# Shaping a minibinder against a DUF6916 protein

A loop methionine stood out on the target, a DUF6916 domain-containing protein from Burkholderiaceae: aliphatic and aromatic side chains of a 73-residue helical minibinder gathered around it. All structures here were modelled, and the effects on binding were predicted from them, not measured.

Target: MLSIPTHAELLEAIGQRFAFGTADGQTVDTVLVHAPSGIPMNERFVCYSATFELPAGVHLPQAVYRIGSPSGRAWDLLATPTRPTDDGRATLTVVVHSHADELANAAGSRNIT

Starting binder: ISPELRQKLKNIAMRIVREISGGRASQEDVEMVADWSVDLIAEVTDGLENYSDEEQDELVRNFIKQNPGSYLQ

In silico complex, binder last:
């Protein structure tokens, strides 16, 4: 099972709801607001991020969350508080940094190897 | 972020990379992972200069554990 979302998957889901599961079993609905490309360590890696807007008045710390996508996929990812939105909502950002070969294989056909 | 804070965070990051790799990572790799990690942490983290020393250490540690795990596979 792929343990990270693909960049294409995130770009297609901008504006959609993602569910953040906390360690105590609560679920917080978020909205993916953008997913920019990042700068990888070197050419063997791909880097991108995803920023999620929290509901008004909700704040979550840096932690690993179980993040559920609107398509039913789920991942355990570290998310870090980032700059609030203009309307004052908190945000969390996930950074993905992975080997380009592993990401391409996981996003493609099982017969590519 | 200030050059002083960046260097402080880089020192933390290099220590953590050495710990996680069990001393197996080259100095070149330690510095590369640390530089990359600090640049991304500074880019994504709001108000990093206001974190306590302990909060900065924990934030860097968590970030590297997730990402160097991907690197070390």
């Amino acid at each position: 099972m792929l343990s990270i979302p693909t960049h294409a998957e995130l770009l297609e889901a901008i504006g959609q709801r993602f569910a953040f599961g906390t360690a105590d079993g609560q679920t917080v609905d978020t909205v993916l607001v953008h997913a920019p490309s990042g700068i990888p360590m070197n050419e063997r890696f791909v880097c991108y991020s995803a920023t999620f807007e929290l509901p008004a008045g909700v704040h979550l710390p840096q932690a690993v969350y179980r993040i559920g996508s609107p398509s039913g996929r789920a991942w355990d990812l570290l998310a870090t508080p980032t700059r609030p939105t203009d309307d004052g909502r908190a945000t969390l950002t996930v950074v993905v940094h992975s080997h380009a070969d592993e990401l391409a294989n996981a996003a493609g056909s099982r017969n590519i190897t | 972020i200030s050059p002083e804070l960046r260097q402080k965070l880089k020192n933390i990051a290099m220590r953590i990379v050495r710990e996680i790799s069990g001393g197996r990572a080259s100095q070149e790799d330690v510095e590369m992972v640390a530089d990359w990690s600090v640049d991304l942490i500074a880019e994504v983290t709001d108000g990093l200069e206001n974190y306590s020393d302990e909060e900065q250490d924990e934030l860097v540690r968590n970030f590297i554990k997730q990402n160097p795990g991907s690197y070390l596979q």

That methionine, Met41, met Met32, Val33 and Trp36 from the binder's second helix and Tyr71 from its third. On the target's strands, Val95 supported binder Leu40 and Phe63, while Leu78 supported binder Asn62 and Gln66. Each mutant was made from the running best and compared with it.

## V44L+T45V

With V44L+T45V, the binder's predicted hold on the target tightened. In helix 2, Val44 had only grazed the surface, whereas the longer leucine settled against target Thr82 and Thr93. Loop residue 45 stayed marginal, and binder Trp36 picked up target Pro40. Leucine's reach seemed the likelier cause, though it was not tested alone. Both substitutions were carried forward.

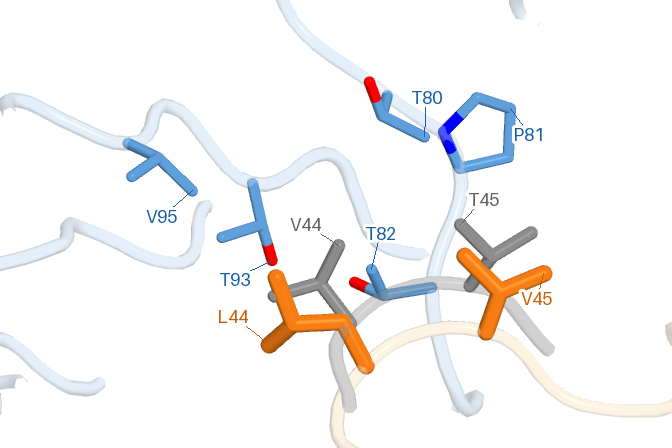
V44L+T45V near target Thr80, Thr82 and Thr93, with old side chains gray, new ones orange and target residues blue. Here and below, any dashes link polar atoms that lie close in one sampled model; the text follows the consensus of the predictions, so the two can differ.

## L40K+N62R

As I read the prediction, L40K+N62R was a non-event for binding. Lys40 in helix 2 lay against target Val95 as leucine had, presumably through its aliphatic stem. In helix 3, Arg62 kept target Leu78 and hydrogen-bonded to the backbone of target Gln62, already the asparagine's partner. Similar contacts had replaced the old ones, and neither substitution was kept.

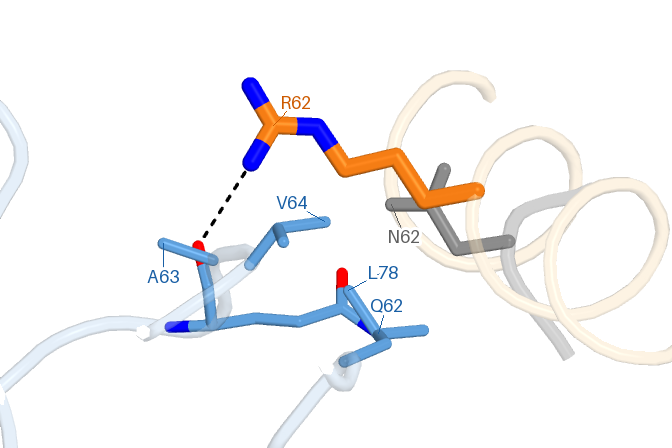
N62R beside target Gln62 and Leu78.

## F63H+Q66W

According to the prediction, the F63H+Q66W mutant bound about as well as the running best. Both sites lay in helix 3. Histidine gave up the phenylalanine's contact with target Val95, while tryptophan spread beyond target Leu78 to Val64, Asp76 and Leu77. Loss and gain may have cancelled, and the running best stood.

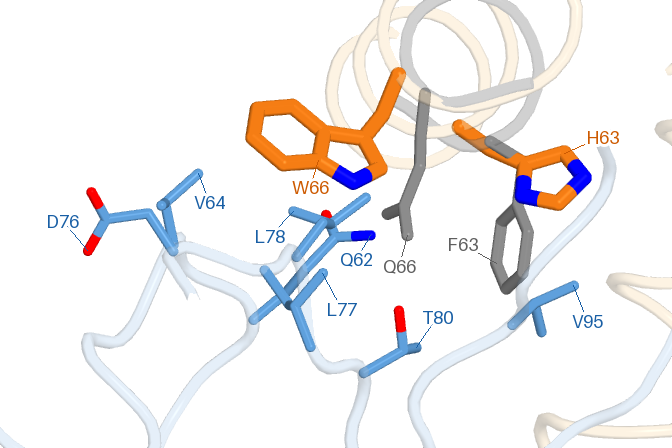
F63H+Q66W with target Val64, Asp76, Leu78 and Val95.

## W36F+L44V

With W36F+L44V, the modelled hold loosened. Phe36 still lay against target Pro40, Met41 and His97 but, lacking the indole NH, lost the hydrogen bond to the backbone of target Ile39. Val44 retained the leucine's partners, although a salt bridge from binder Asp46 to target Arg83 disappeared. Either polar loss could have mattered, and the pair was dropped.

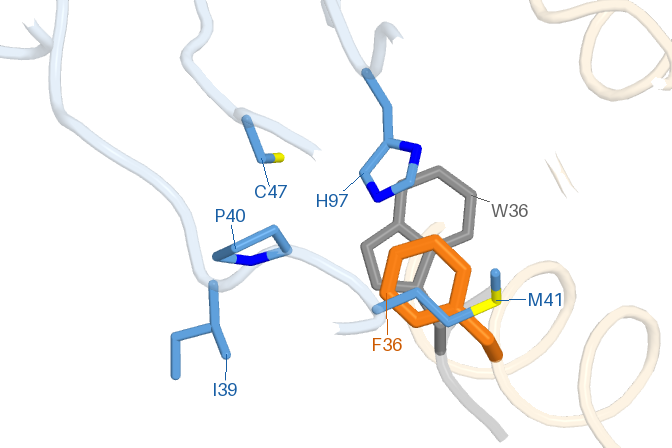
W36F among target Ile39, Pro40, Met41 and His97.

## M32R+V45T

I read M32R+V45T as a predicted loss for binding. Binder Met32 had rested on target Met41 and Asn42, while position 45 merely regained its original threonine. The mutant could not be placed reliably and was discarded, so my suspicion that a charge suited the methionine cluster poorly remained an inference.

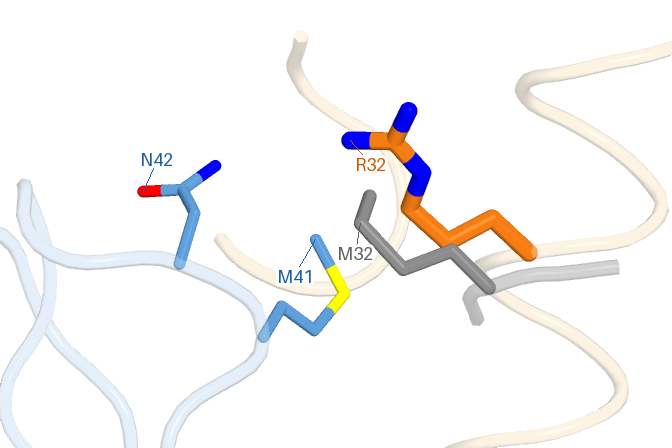
M32R beside target Met41 and Asn42.

## M32K+W36Y

The M32K+W36Y mutant was predicted to bind far worse than the running best, and was set aside. No dependable arrangement of the complex emerged. Both original side chains had touched target Met41, so adding a charge while removing the hydrogen-bonding indole plausibly disrupted that patch.

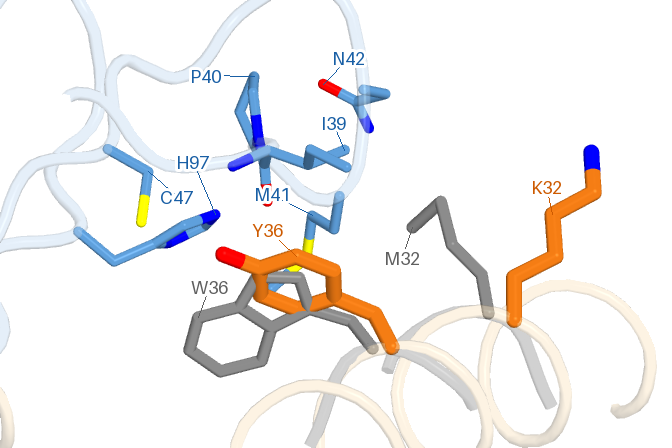
M32K+W36Y, laid onto the earlier design's pose, near target Ile39, Met41 and His97.

## L44Q+D46N

With L44Q+D46N, the computed hold weakened sharply. Binder Leu44 had covered target Thr82 and Thr93, and Asp46, in the following loop, had paired with target Arg83. Amides would make the first contact polar and remove the charge from the second, but the mutant's position was too uncertain to confirm either effect. Neither was retained.

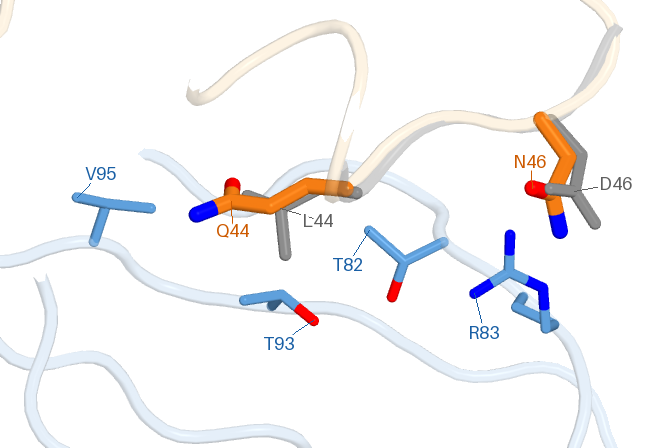
L44Q+D46N, superimposed on the earlier design's pose, near target Thr82, Arg83 and Thr93.

## M32R+F63S

To my eye, M32R+F63S was a large loss in predicted binding. It replaced hydrophobic side chains on separate helices, one facing target Met41 and the other target Val95. Again there was no trustworthy geometry to inspect, and the mutant was dropped. Every mutant with a positive charge at binder position 32 had fared poorly, though always alongside another substitution.

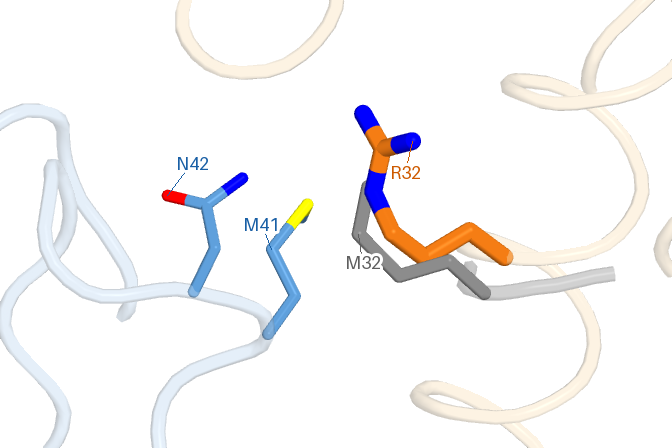
M32R with target Met41 and Asn42.

## L40S+E43N

By the prediction, L40S+E43N bound much like the running best, which stayed in place. In helix 2, Ser40 let go of target Val95, and Asn43 lost the glutamate's faint touch on target Arg83. Binder Trp36 and Leu44 now reached Val95, perhaps compensating for the missing leucine.

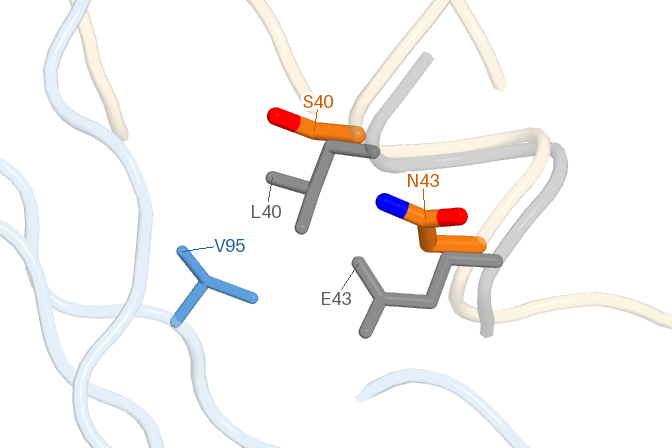
L40S+E43N near target Val95.

## V45N+Q66Y

With V45N+Q66Y, the predicted grip slackened. Binder Asn45 skimmed target Thr80 and Pro81 just as valine had, and Tyr66 added target Val64 to the existing Leu78 contact. The contacts did not explain the decline, and the pair was left behind.

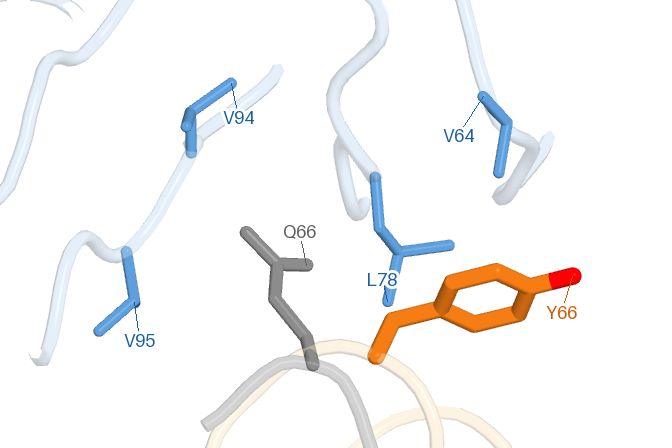
Q66Y beside target Val64 and Leu78.

## Q66A+P68F

The way I saw it, Q66A+P68F was a gain for predicted binding. Binder Pro68 had made no lasting contact, but phenylalanine reached target Met41 and His97. Ala66 still touched target Leu78, while binder Trp36 lost target Pro40. The added aromatic packing probably helped, and replacing proline may also have suited helix 3, though the alanine's share was unknown. Both substitutions joined the running best.

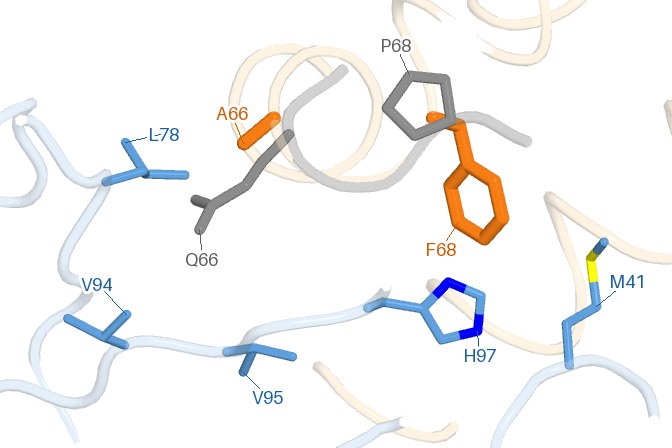
Q66A+P68F with target Met41, Leu78 and His97.

## E58Q+F63E

The prediction had E58Q+F63E binding far better than the running best. Where binder Phe63 had leaned on target Val95, glutamate hydrogen-bonded to target Gln62 and Thr80 and lay along Leu78. Binder residue 58 only brushed Gln62 before and after. Elsewhere, binder Trp36 gained target Cys47, and the backbone of binder Asn67 bonded to target His97.

I inferred that the carboxylate satisfied polar groups that a phenyl ring could not, with Gln58 perhaps easing charge repulsion along the helix. Both were carried forward.

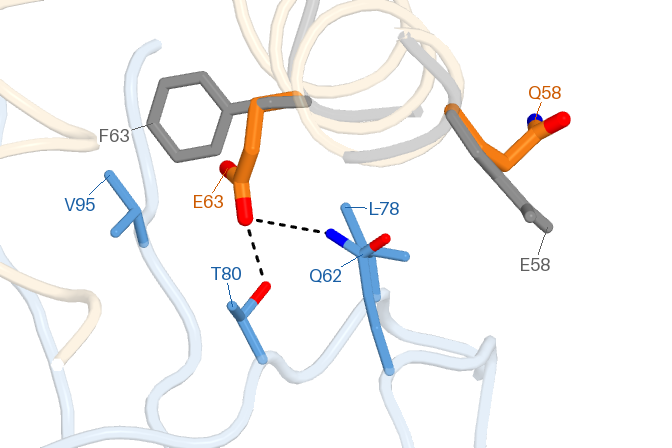
E58Q+F63E with target Gln62, Leu78, Thr80 and Val95.

## N67E+Y71F

With N67E+Y71F, the modelled hold loosened greatly. Near the binder's C-terminus, Glu67 touched target Val95 and His97 but lacked the backbone hydrogen bond to the histidine. Phe71 kept target Phe45 and lost Met41. Either loss, or the added charge beside a valine, might have been responsible, and neither substitution was kept.

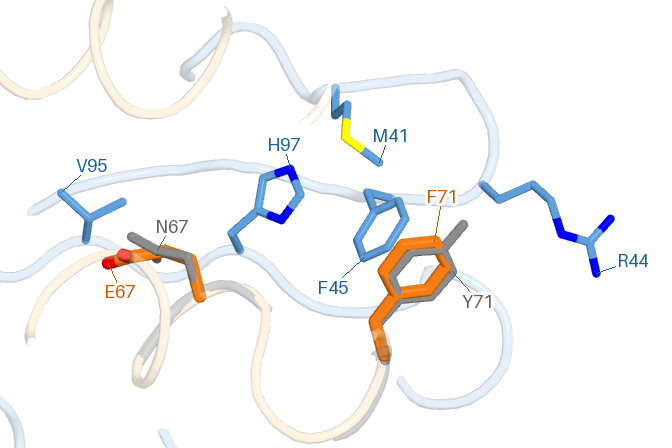
N67E+Y71F among target Met41, Phe45, Val95 and His97.

## L44V+A66Q

I took L44V+A66Q, which restored two starting residues, as a heavy predicted loss. Binder Gln66 met target Leu78 as alanine had, but the shorter Val44 lost target Thr93. The salt bridge from binder Asp46 to target Arg83 also vanished, as in the earlier mutant carrying L44V, suggesting that leucine helped position the adjoining loop. The running best stood.

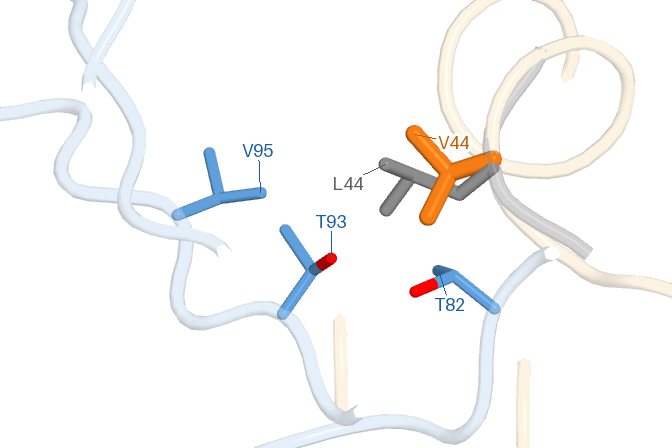
L44V near target Thr82, Thr93 and Val95.

## L40I+A66I

According to the prediction, L40I+A66I bound far worse than the running best. Binder Ile40 scarcely reached target Val95, although Ile66 stayed on target Leu78. The hydrogen bonds from binder Glu63 to target Gln62 and from binder Asn67 to target His97 went, as did Trp36's contact with target Cys47. The β-branched side chains may have shifted how the helices sat, and both were discarded.

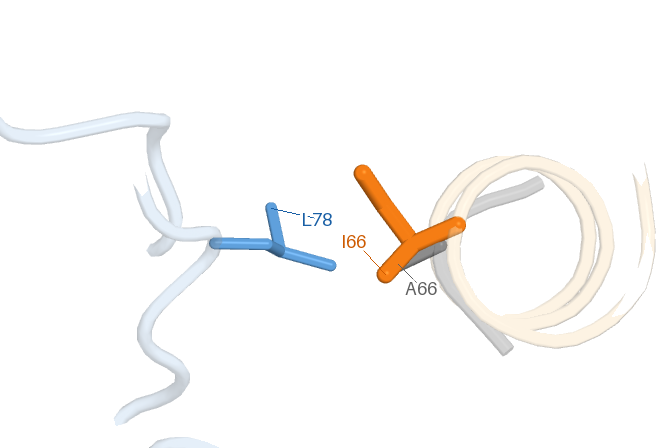
A66I beside target Leu78.

## V33M+N62F

With V33M+N62F, the expected hold weakened. Binder Met33 touched target Met41 as valine had. Phe62 preserved the asparagine's packing but could not hydrogen-bond to target Gln62, and neighbouring Glu63 lost both its own bond to that residue and its contact with target Leu78. The ring probably disturbed this polar network, and the pair was not adopted.

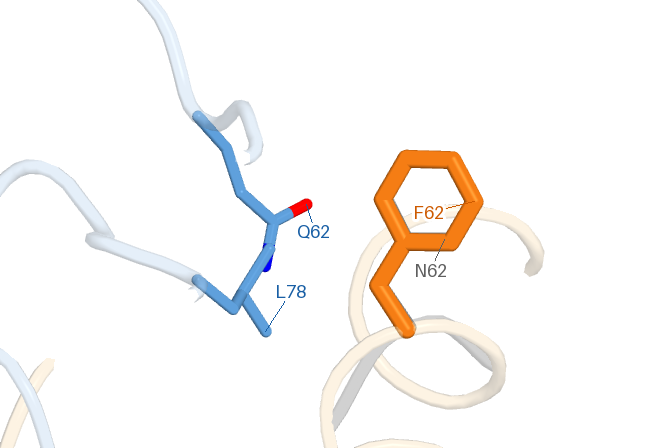
N62F beside target Gln62 and Leu78.

## What the target wanted

The best design overall carried V44L+T45V+E58Q+F63E+Q66A+P68F. It was predicted to bind far better than the start, with a confidently modelled interface.

Final binder: ISPELRQKLKNIAMRIVREISGGRASQEDVEMVADWSVDLIAELVDGLENYSDEEQDQLVRNEIKANFGSYLQ

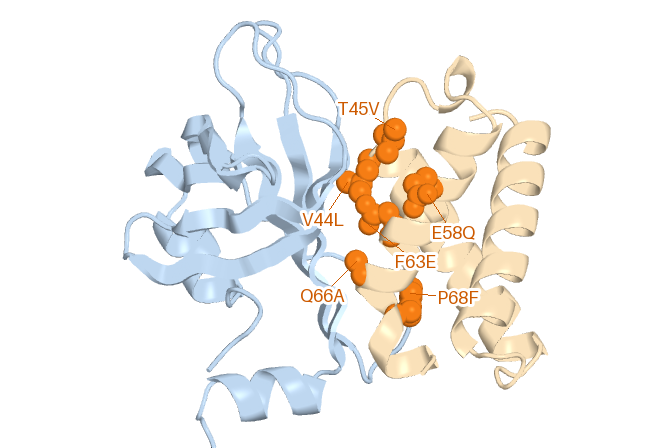
The final complex, with the target pale blue, the binder pale orange and side chains differing from the start as orange spheres.

Because substitutions came in pairs, individual preferences remained inferences. The predictions favored a hydrophobic enclosure for target Met41, built from binder Met32, Val33, Trp36, Phe68 and Tyr71, with the indole bonded to the backbone of target Ile39. They also favored leucine at binder position 44 against target Thr82 and Thr93, and an acid at 46 opposite target Arg83. Around target Gln62 and Thr80 they preferred polar partners, binder Asn62 and Glu63, along with the backbone bond from binder Asn67 to target His97.

Alanine sufficed at binder position 66, and position 40 tolerated lysine or serine in an earlier background. The changes to avoid, on these predictions, were a positive charge at 32, smaller rings at 36, valine or glutamine at 44, a neutral residue at 46, phenylalanine at 62, and the pairs L40I+A66I and N67E+Y71F.